An exposed β-strand beside a helix poses a mixed chemical problem: a binder has to satisfy backbone hydrogen-bonding groups, cover nonpolar side chains and accommodate the acidic residues around them. Here that surface belonged to a bacterial protein containing a HicB-like antitoxin domain, and the binder was a nanobody (VHH). All the structures and effects described below came from a structural model, so they are plausible predictions that remain untested by experiment.

Target sequence: MRYLVVIEKGSDNYSAYLPDVPGCVAAGRTPEETLQLLAEALELHLEGLKEDGLPIPTPTSVANYIEIEHVSAG

Starting nanobody: EVQLVESGGGLVQPGGSLRLSCAASGRTFSIDIMAWYRQAPGKGRELVAGITSRGRADYADSVKGRFTISRDNAKNTLYLQMNSLRPEDTAVYYCVALTEGSAFSPYGLRAGKDYWGQGTLVTVSS

The predicted pose of the binder on its target:
């Protein structure tokens, strides 16, 4: 089972979340560190849901890119 | 190196609203994630909501739809708007700043360093 991860660049760090698993977030100095931290949080979160008898989220999200050719510069 | 001061707690009737604030000072540029935790009498601390520096917020199921976390990075201030308050929301609310690689979910948090405020009491009672 795989969940989509979105990694966002901030001013001095990266953050990451899972569109199909609300409540799990991570932040780190590199995309790789951030993904590892998110994976740790996801394990805890899924175990917590199981222990509480709550449903495990179904992965349903996909990502894509849209190419833009017309970007104005100031 | 990060100091956090909460304010805005108090006594409110069921169905009422409060807005908590948390002023951060010190080396605030290193903060990755800010969050609110709460501790009810006789219970452990539980996550209420967290927010990243880009503004992505997440909530415990028990407060979704009633509470809104927000963050003003220019003022280094974290907020929690609490609406439709219930007696079970009675707790000491703590502001938390996470640095040096961090992650959270409603079931746990991890950080290289974490900083906590002193807490502000919210009492919901008729």
């Amino acid at each position: 089972m795989r969940y989509l991860v979105v990694i966002e660049k901030g001013s001095d760090n990266y953050s990451a979340y899972l569109p199909d698993v609300p409540g799990c977030v991570a932040a780190g100095r590199t995309p790789e560190e951030t993904l590892q931290l998110l994976a740790e949080a996801l394990e805890l979160h899924l175990e917590g849901l199981k222990e509480d008898g709550l449903p495990i989220p179904t992965p349903t999200s996909v990502a894509n890119y849209i190419e833009i050719e017309h970007v104005s510069a100031g | 190196e990060v100091q956090l001061v909460e304010s805005g707690g108090g006594l409110v009737q069921p169905g009422g609203s409060l807005r908590l604030s948390c002023a951060a000072s010190g080396r605030t540029f290193s903060i990755d994630i800010m969050a609110w935790y709460r501790q009810a009498p006789g219970k452990g601390r539980e996550l209420v909501a967290g927010i990243t520096s880009r503004g992505r917020a997440d909530y415990a199921d028990s407060v979704k739809g009633r509470f809104t976390i927000s963050r003003d990075n220019a003022k280094n201030t974290l907020y929690l708007q609490m609406n439709s308050l219930r007696p079970e929301d009675t707790a000491v609310y703590y502001c938390v700043a996470l640095t040096e690689g961090s992650a959270f979910s409603p079931y746990g948090l991890r950080a290289g360093k974490d900083y906590w405020g002193q807490g502000t009491l919210v009492t919901v009672s008729s």

Residues are numbered sequentially along each chain, without an antibody numbering scheme. Each design was compared with the parent sequence, meaning the best design up to that point.

## Design 1: F104I

F104I, in CDR3, was predicted to improve binding. Phe104 had paired its backbone with that of the target's strand residue Val25 while resting against the same residue, and isoleucine did both as well. Elsewhere, the binder's Ile33 gained contact with Val25, while its Arg54 and Arg110 lost their salt bridges to the target's Glu8 and Glu40, respectively.

These contacts alone do not explain the gain. One possibility is that a β-branched side chain better suited the extended backbone needed for strand pairing. The edit was carried forward.

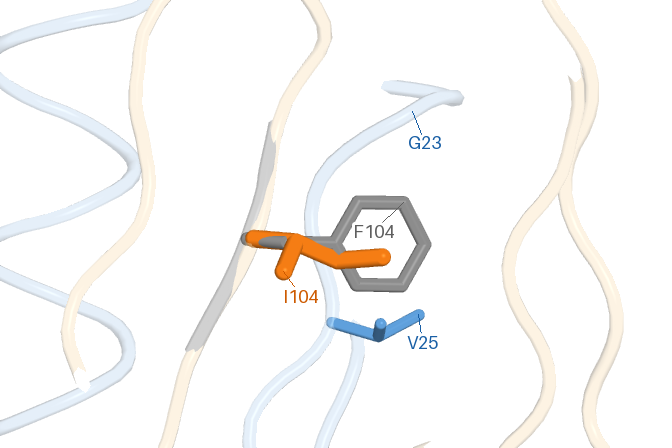
F104I beside target Gly23 and Val25, with the old side chain in gray, the new one in orange and target residues in blue. Only one of the repeated predictions is pictured each time, with dashes for its possible hydrogen bonds; some don't hold up in repeat predictions, and the text doesn't count them.

## Design 2: R56Y

The CDR2 edit R56Y left predicted binding about the same. Arg56 had lain against the target's Tyr17, and the new ring kept that contact while also reaching Val25. The salt bridge from binder Arg110 to target Glu40 returned. The added contacts brought no clear advantage, and the parent sequence kept its arginine.

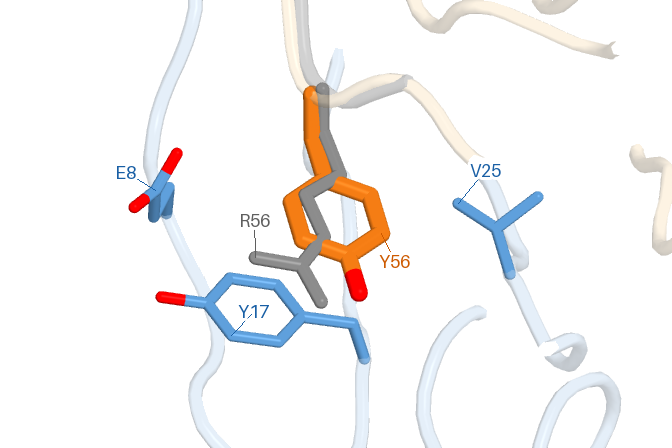
R56Y with the target's Glu8, Tyr17 and Val25.

## Design 3: S102Y

S102Y, in CDR3, was strongly disfavored by the calculation. Ser102 had formed a backbone-to-backbone hydrogen bond with the target's Ala27, but with tyrosine there the nanobody could not be placed reliably on the target. Backbone pairing requires two chains to approach closely, so a bulky ring may have obstructed that approach. Serine stayed.

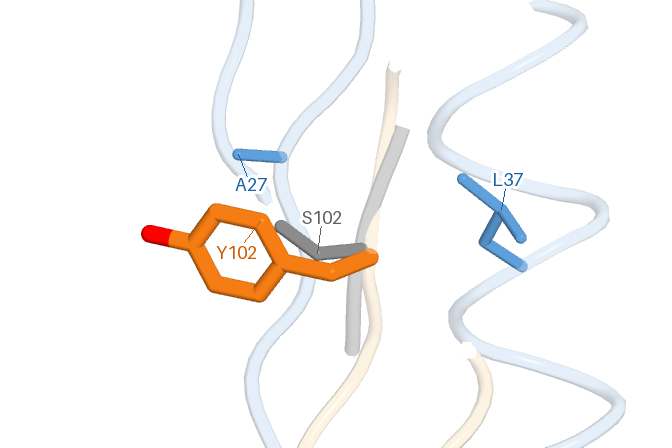
S102Y shown near target Ala27 and Leu37.

## Design 4: I33L

With I33L in CDR1, the design performed on a par with the parent sequence in silico. Leucine covered the same stretch of target strand as isoleucine: Val25, Ala26 and Ala27. The binder also gained a contact from Arg54 to target Gly10 and a salt bridge from Arg110 to target Glu40. This patch apparently accepted either branching pattern in a hydrocarbon side chain of that size. The edit was not adopted.

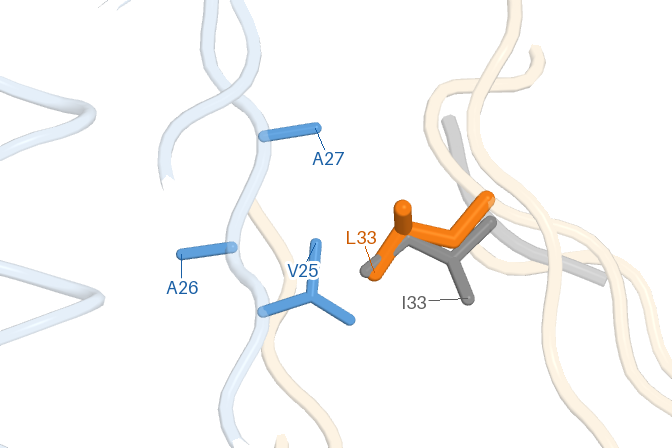
I33L and the target strand residues Val25, Ala26 and Ala27.

## Design 5: S102W

The S102W design underperformed in silico by a wide margin. The parent sequence had a backbone hydrogen bond from this position to target Ala27, whereas the tryptophan variant gave no trustworthy bound arrangement to inspect. Together with the tyrosine result, this suggested too little room for a large aromatic group. Even a residue that binds through its backbone can face tight limits on its side chain. The edit was set aside.

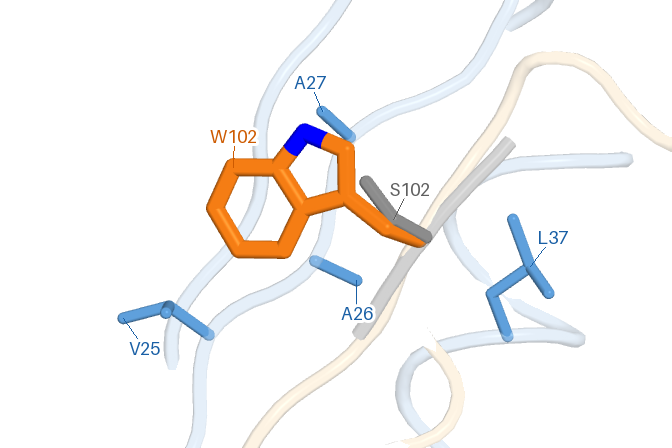
S102W with target Val25, Ala26, Ala27 and Leu37.

## Design 6: I33T

I33T was predicted to impair binding severely. Ile33 had covered the target's Val25, Ala26 and Ala27, and with threonine the binding mode became uncertain. Threonine retains β-branching, but it is smaller and carries a hydroxyl group. Since leucine had been tolerated, the likely requirement was enough nonpolar bulk to cover the strand. Isoleucine remained in the parent sequence.

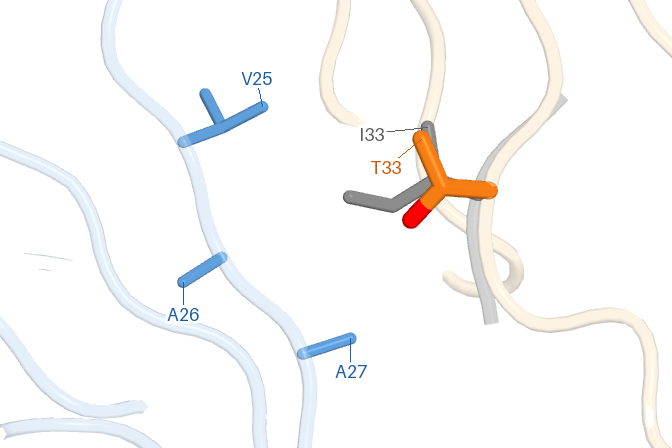
I33T alongside Val25, Ala26 and Ala27 of the target.

## Design 7: D58A

D58A, in CDR2, was predicted to boost binding greatly. Asp58 had touched the target's Pro22 and Gly23 and formed a hydrogen bond to the Gly23 backbone. Alanine gave up that bond and sat against Gly23 and Val25. Nearby, binder Arg54 gained contact with target Ser15, and binder Arg56 met target Glu8 in a salt bridge.

A carboxylate is costly to remove from water, and a hydrogen bond may not have repaid that cost on this uncharged patch. A methyl group probably suited it better, although the new arginine contacts may also have contributed. This design became the parent sequence, now carrying F104I+D58A.

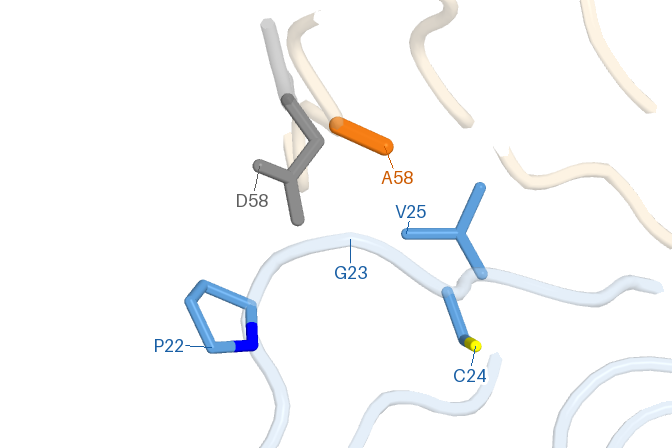
D58A next to target Pro22, Gly23, Cys24 and Val25.

## Design 8: G101L

The calculation disfavored G101L in CDR3. Gly101 had only grazed the target's Ala27, Gly28, Glu33 and Leu37. Leucine made fuller contact with Gly28, Arg29, Glu33 and Leu37, while binder Arg54 lost touch with target Ser15. Filling space was therefore not enough. The loop may have needed glycine's conformational freedom, or leucine may have been poorly matched to its charged neighbors. Glycine was retained.

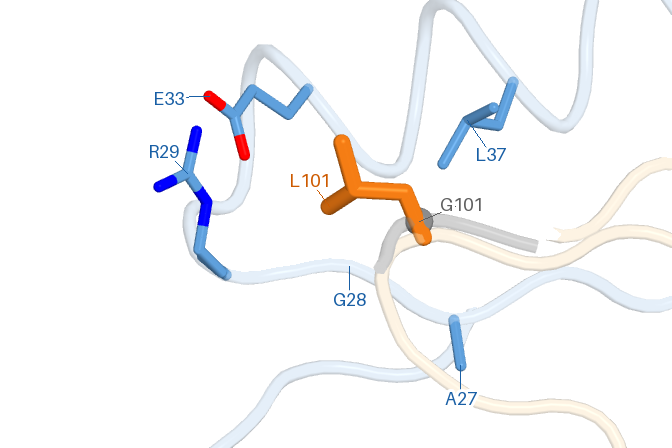
G101L among target Ala27, Gly28, Arg29, Glu33 and Leu37.

## Design 9: Y107N

Y107N, also in CDR3, was predicted to diminish binding. Tyr107 had stretched along the target helix over His45, Gly48, Leu49 and Asp52, with a hydrogen bond to Asp52. Asparagine merely brushed Leu44 and Gly48, and binder Ser105 lost its contact with target Cys24. A helical glycine leaves a shallow hollow where a ring can lie, and the short amide presumably could neither fill it nor reach the aspartate. The parent sequence was unchanged.

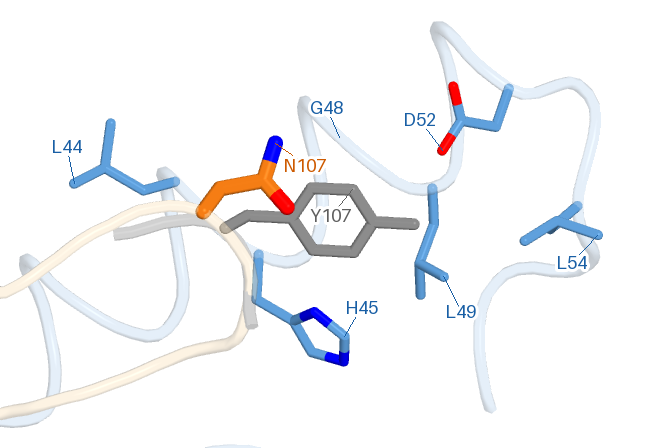
Y107N with target residues including His45, Gly48, Leu49 and Asp52.

## Design 10: R56P

R56P made little difference to predicted binding. In the current parent sequence, Arg56 lay against the target's Glu8 and Tyr17, forming a salt bridge with the former and a hydrogen bond with the latter. Proline kept only the packing against Tyr17. The polar interactions thus seemed to offer little net benefit, as often happens where water competes for them. Proline was not taken forward.

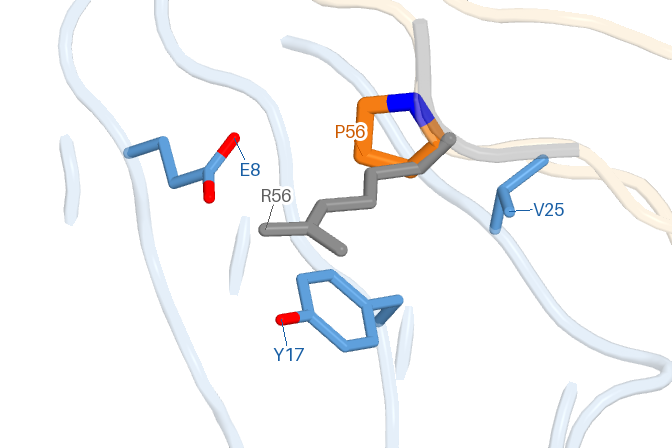
R56P near Glu8, Tyr17 and Val25 of the target.

## Design 11: R56N

R56N was neither favored nor disfavored by the calculation. Like proline, asparagine stayed against target Tyr17 while losing the hydrogen bond to it and the salt bridge to target Glu8. Similar outcomes from such different side chains suggested that this position needed neither a positive charge nor a long reach. Arg56 stayed in place.

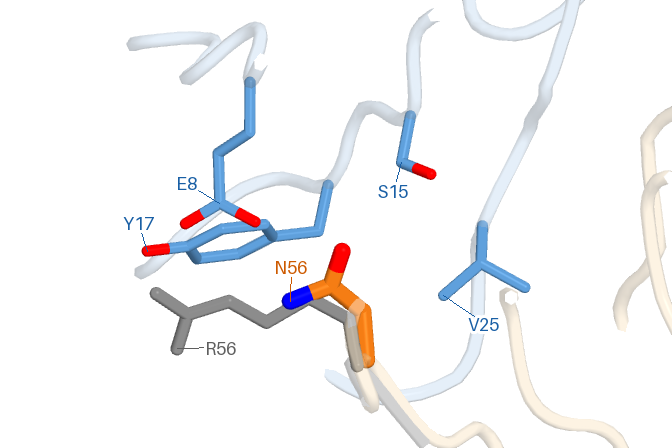
R56N shown with target Glu8, Ser15, Tyr17 and Val25.

## Design 12: R56W

The R56W design underperformed the parent sequence in silico. Tryptophan also touched target Tyr17 and gave up arginine's polar interactions. Proline and asparagine had incurred the same losses without a penalty, so the contacts do not account for this result. The large, rigid indole may simply have been harder to accommodate. The edit was dropped.

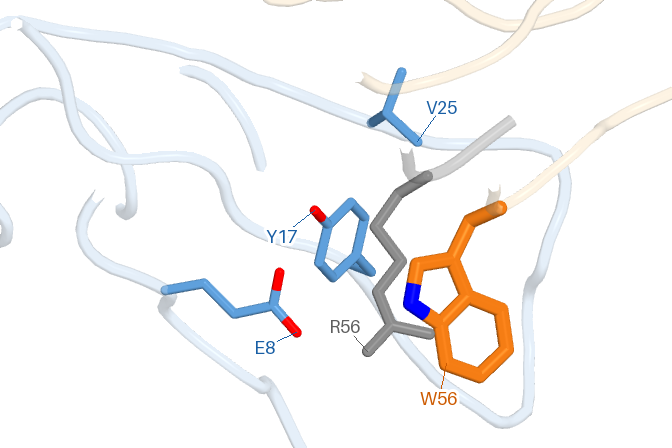
R56W beside the target's Glu8, Tyr17 and Val25.

## Design 13: S102A

With S102A, the design outperformed the parent sequence in silico. Alanine preserved the backbone hydrogen bond to target Ala27, and no change in contacts accounted for the improvement. Removing the hydroxyl plausibly lowered the cost of excluding water, while the side chain remained small enough for a space that seemed to exclude tyrosine and tryptophan. The parent sequence now carried F104I+D58A+S102A.

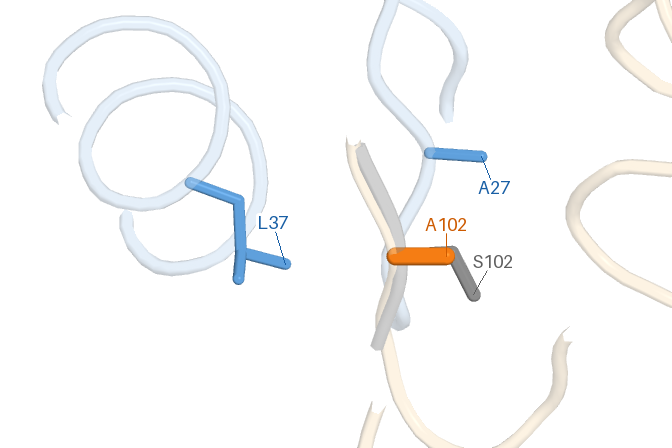
S102A with Ala27 and Leu37 of the target.

## Design 14: Y107L

Y107L was predicted to impair binding. Leucine rested on the target's Leu44 and Gly48 but lacked tyrosine's contacts with His45, Leu49 and Asp52, including the hydrogen bond. Binder Ser105 also disengaged from target Cys24 and His45, although binder Ala58 picked up a contact with Cys24.

Since neither leucine nor asparagine could stand in for tyrosine, the helix probably favored its combination of a flat ring and a distant hydroxyl. These edits did not separate the two features. Tyr107 was kept.

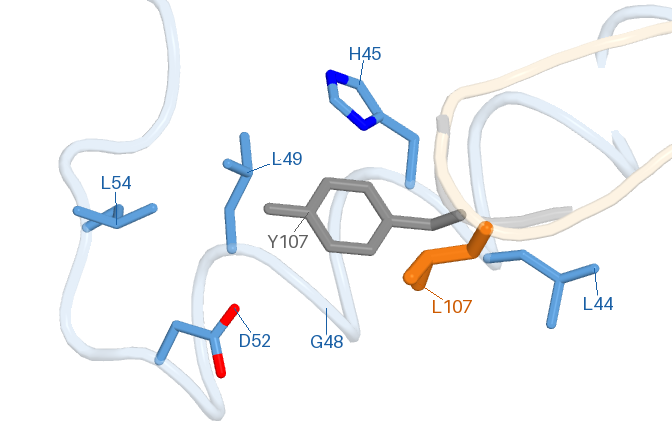
Y107L with target residues including Leu44, His45, Gly48 and Asp52.

## Design 15: T52R

The calculation heavily disfavored T52R in CDR2. Thr52 had formed a hydrogen bond to target Ser15 and nestled against both Ser15 and Val25. Arginine maintained the Ser15 interactions but lost Val25. The disturbance extended further: hydrogen bonds from binder Ser30 to target Asp12 and from binder Ser53 to target Asn13 disappeared, as did the contact between binder Arg54 and target Glu8. A long, charged side chain in this compact site probably displaced the neighboring loops. Threonine was retained.

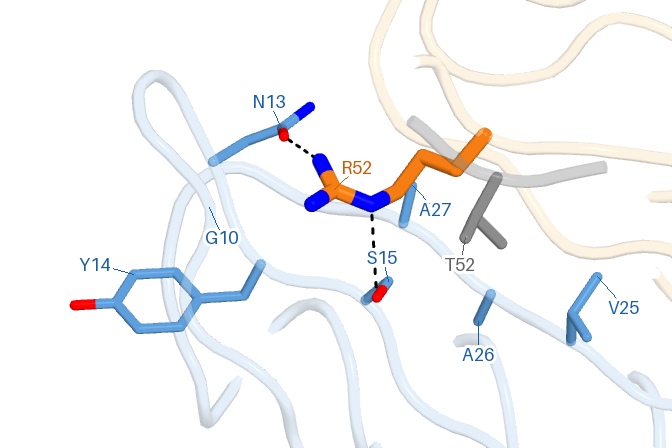
T52R among target residues including Asn13, Ser15 and Val25.

## Design 16: R110K

R110K, in CDR3, had essentially no effect on predicted binding. Arginine had formed a salt bridge with Glu40 on the target helix, whereas lysine touched Glu40 without forming one. The precise geometry of the ion pair appeared to matter little, and the parent sequence stayed as it was.

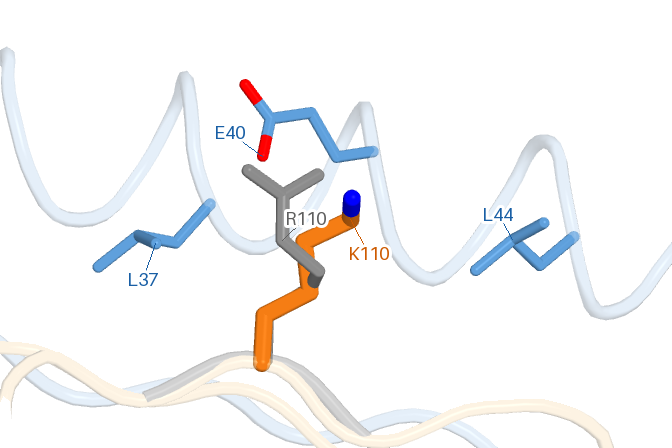
R110K near target Leu37, Glu40 and Leu44.

## Design 17: R110N

The R110N design roughly matched the parent sequence in silico. Asparagine replaced the salt bridge to target Glu40 with a hydrogen bond. The positive charge itself thus seemed dispensable, at least while a polar side chain still met the glutamate. This edit was not carried forward either.

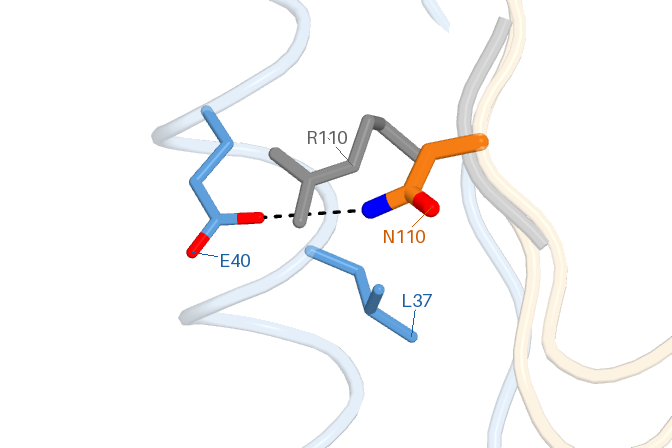
R110N alongside the target's Leu37 and Glu40.

## Design 18: R56Y

R56Y, this time in a parent sequence containing D58A and S102A, was again neutral in the calculation. Tyrosine lay across the target's Glu8, Ser15, Ala16 and Tyr17, with a hydrogen bond to Glu8 in place of arginine's salt bridge and its bond to Tyr17. Binder Arg54 traded a hydrogen bond to the backbone of target Lys9 for one from its own backbone to target Ser15. These exchanges apparently balanced out or mattered little, and arginine remained.

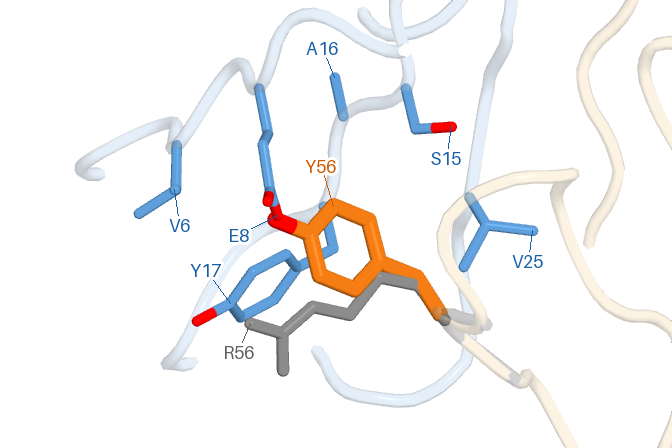
R56Y with target residues including Glu8, Ser15, Ala16 and Tyr17.

## What the target wants from a binder

The best design overall carried F104I+D58A+S102A and far outperformed the starting nanobody in silico, with a confidently modelled interface.

Final nanobody: EVQLVESGGGLVQPGGSLRLSCAASGRTFSIDIMAWYRQAPGKGRELVAGITSRGRAAYADSVKGRFTISRDNAKNTLYLQMNSLRPEDTAVYYCVALTEGAAISPYGLRAGKDYWGQGTLVTVSS

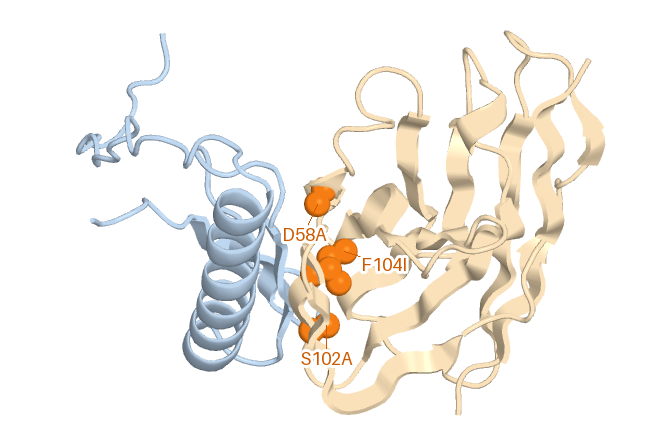
The whole final complex, with the target in pale blue, the binder in pale orange and the side chains changed by F104I+D58A+S102A as orange spheres.

The predictions favored a close fit along the target's Val25 to Ala27 strand. Binder positions 102 and 104 supplied the backbone pairing, with a small alanine preferred at 102 and isoleucine preferred over phenylalanine at 104. Around them, the calculation favored isoleucine or leucine at 33, a compact threonine at 52, glycine at 101 and, especially, alanine in place of aspartate at 58. On the target helix, the binder's Tyr107 provided ring packing and a hydrogen bond to Asp52 that neither replacement reproduced.

Salt bridges from binder positions 56 and 110 appeared optional, since both sites accepted uncharged residues. The choices to avoid, according to the predictions, were above all large aromatics at 102, threonine at 33, arginine at 52 and aspartate at 58. Smaller penalties came with leucine at 101, tryptophan at 56 and shorter side chains at 107. Across these designs, predicted binding seemed to depend more on matching the size and polarity of each site than on adding contacts.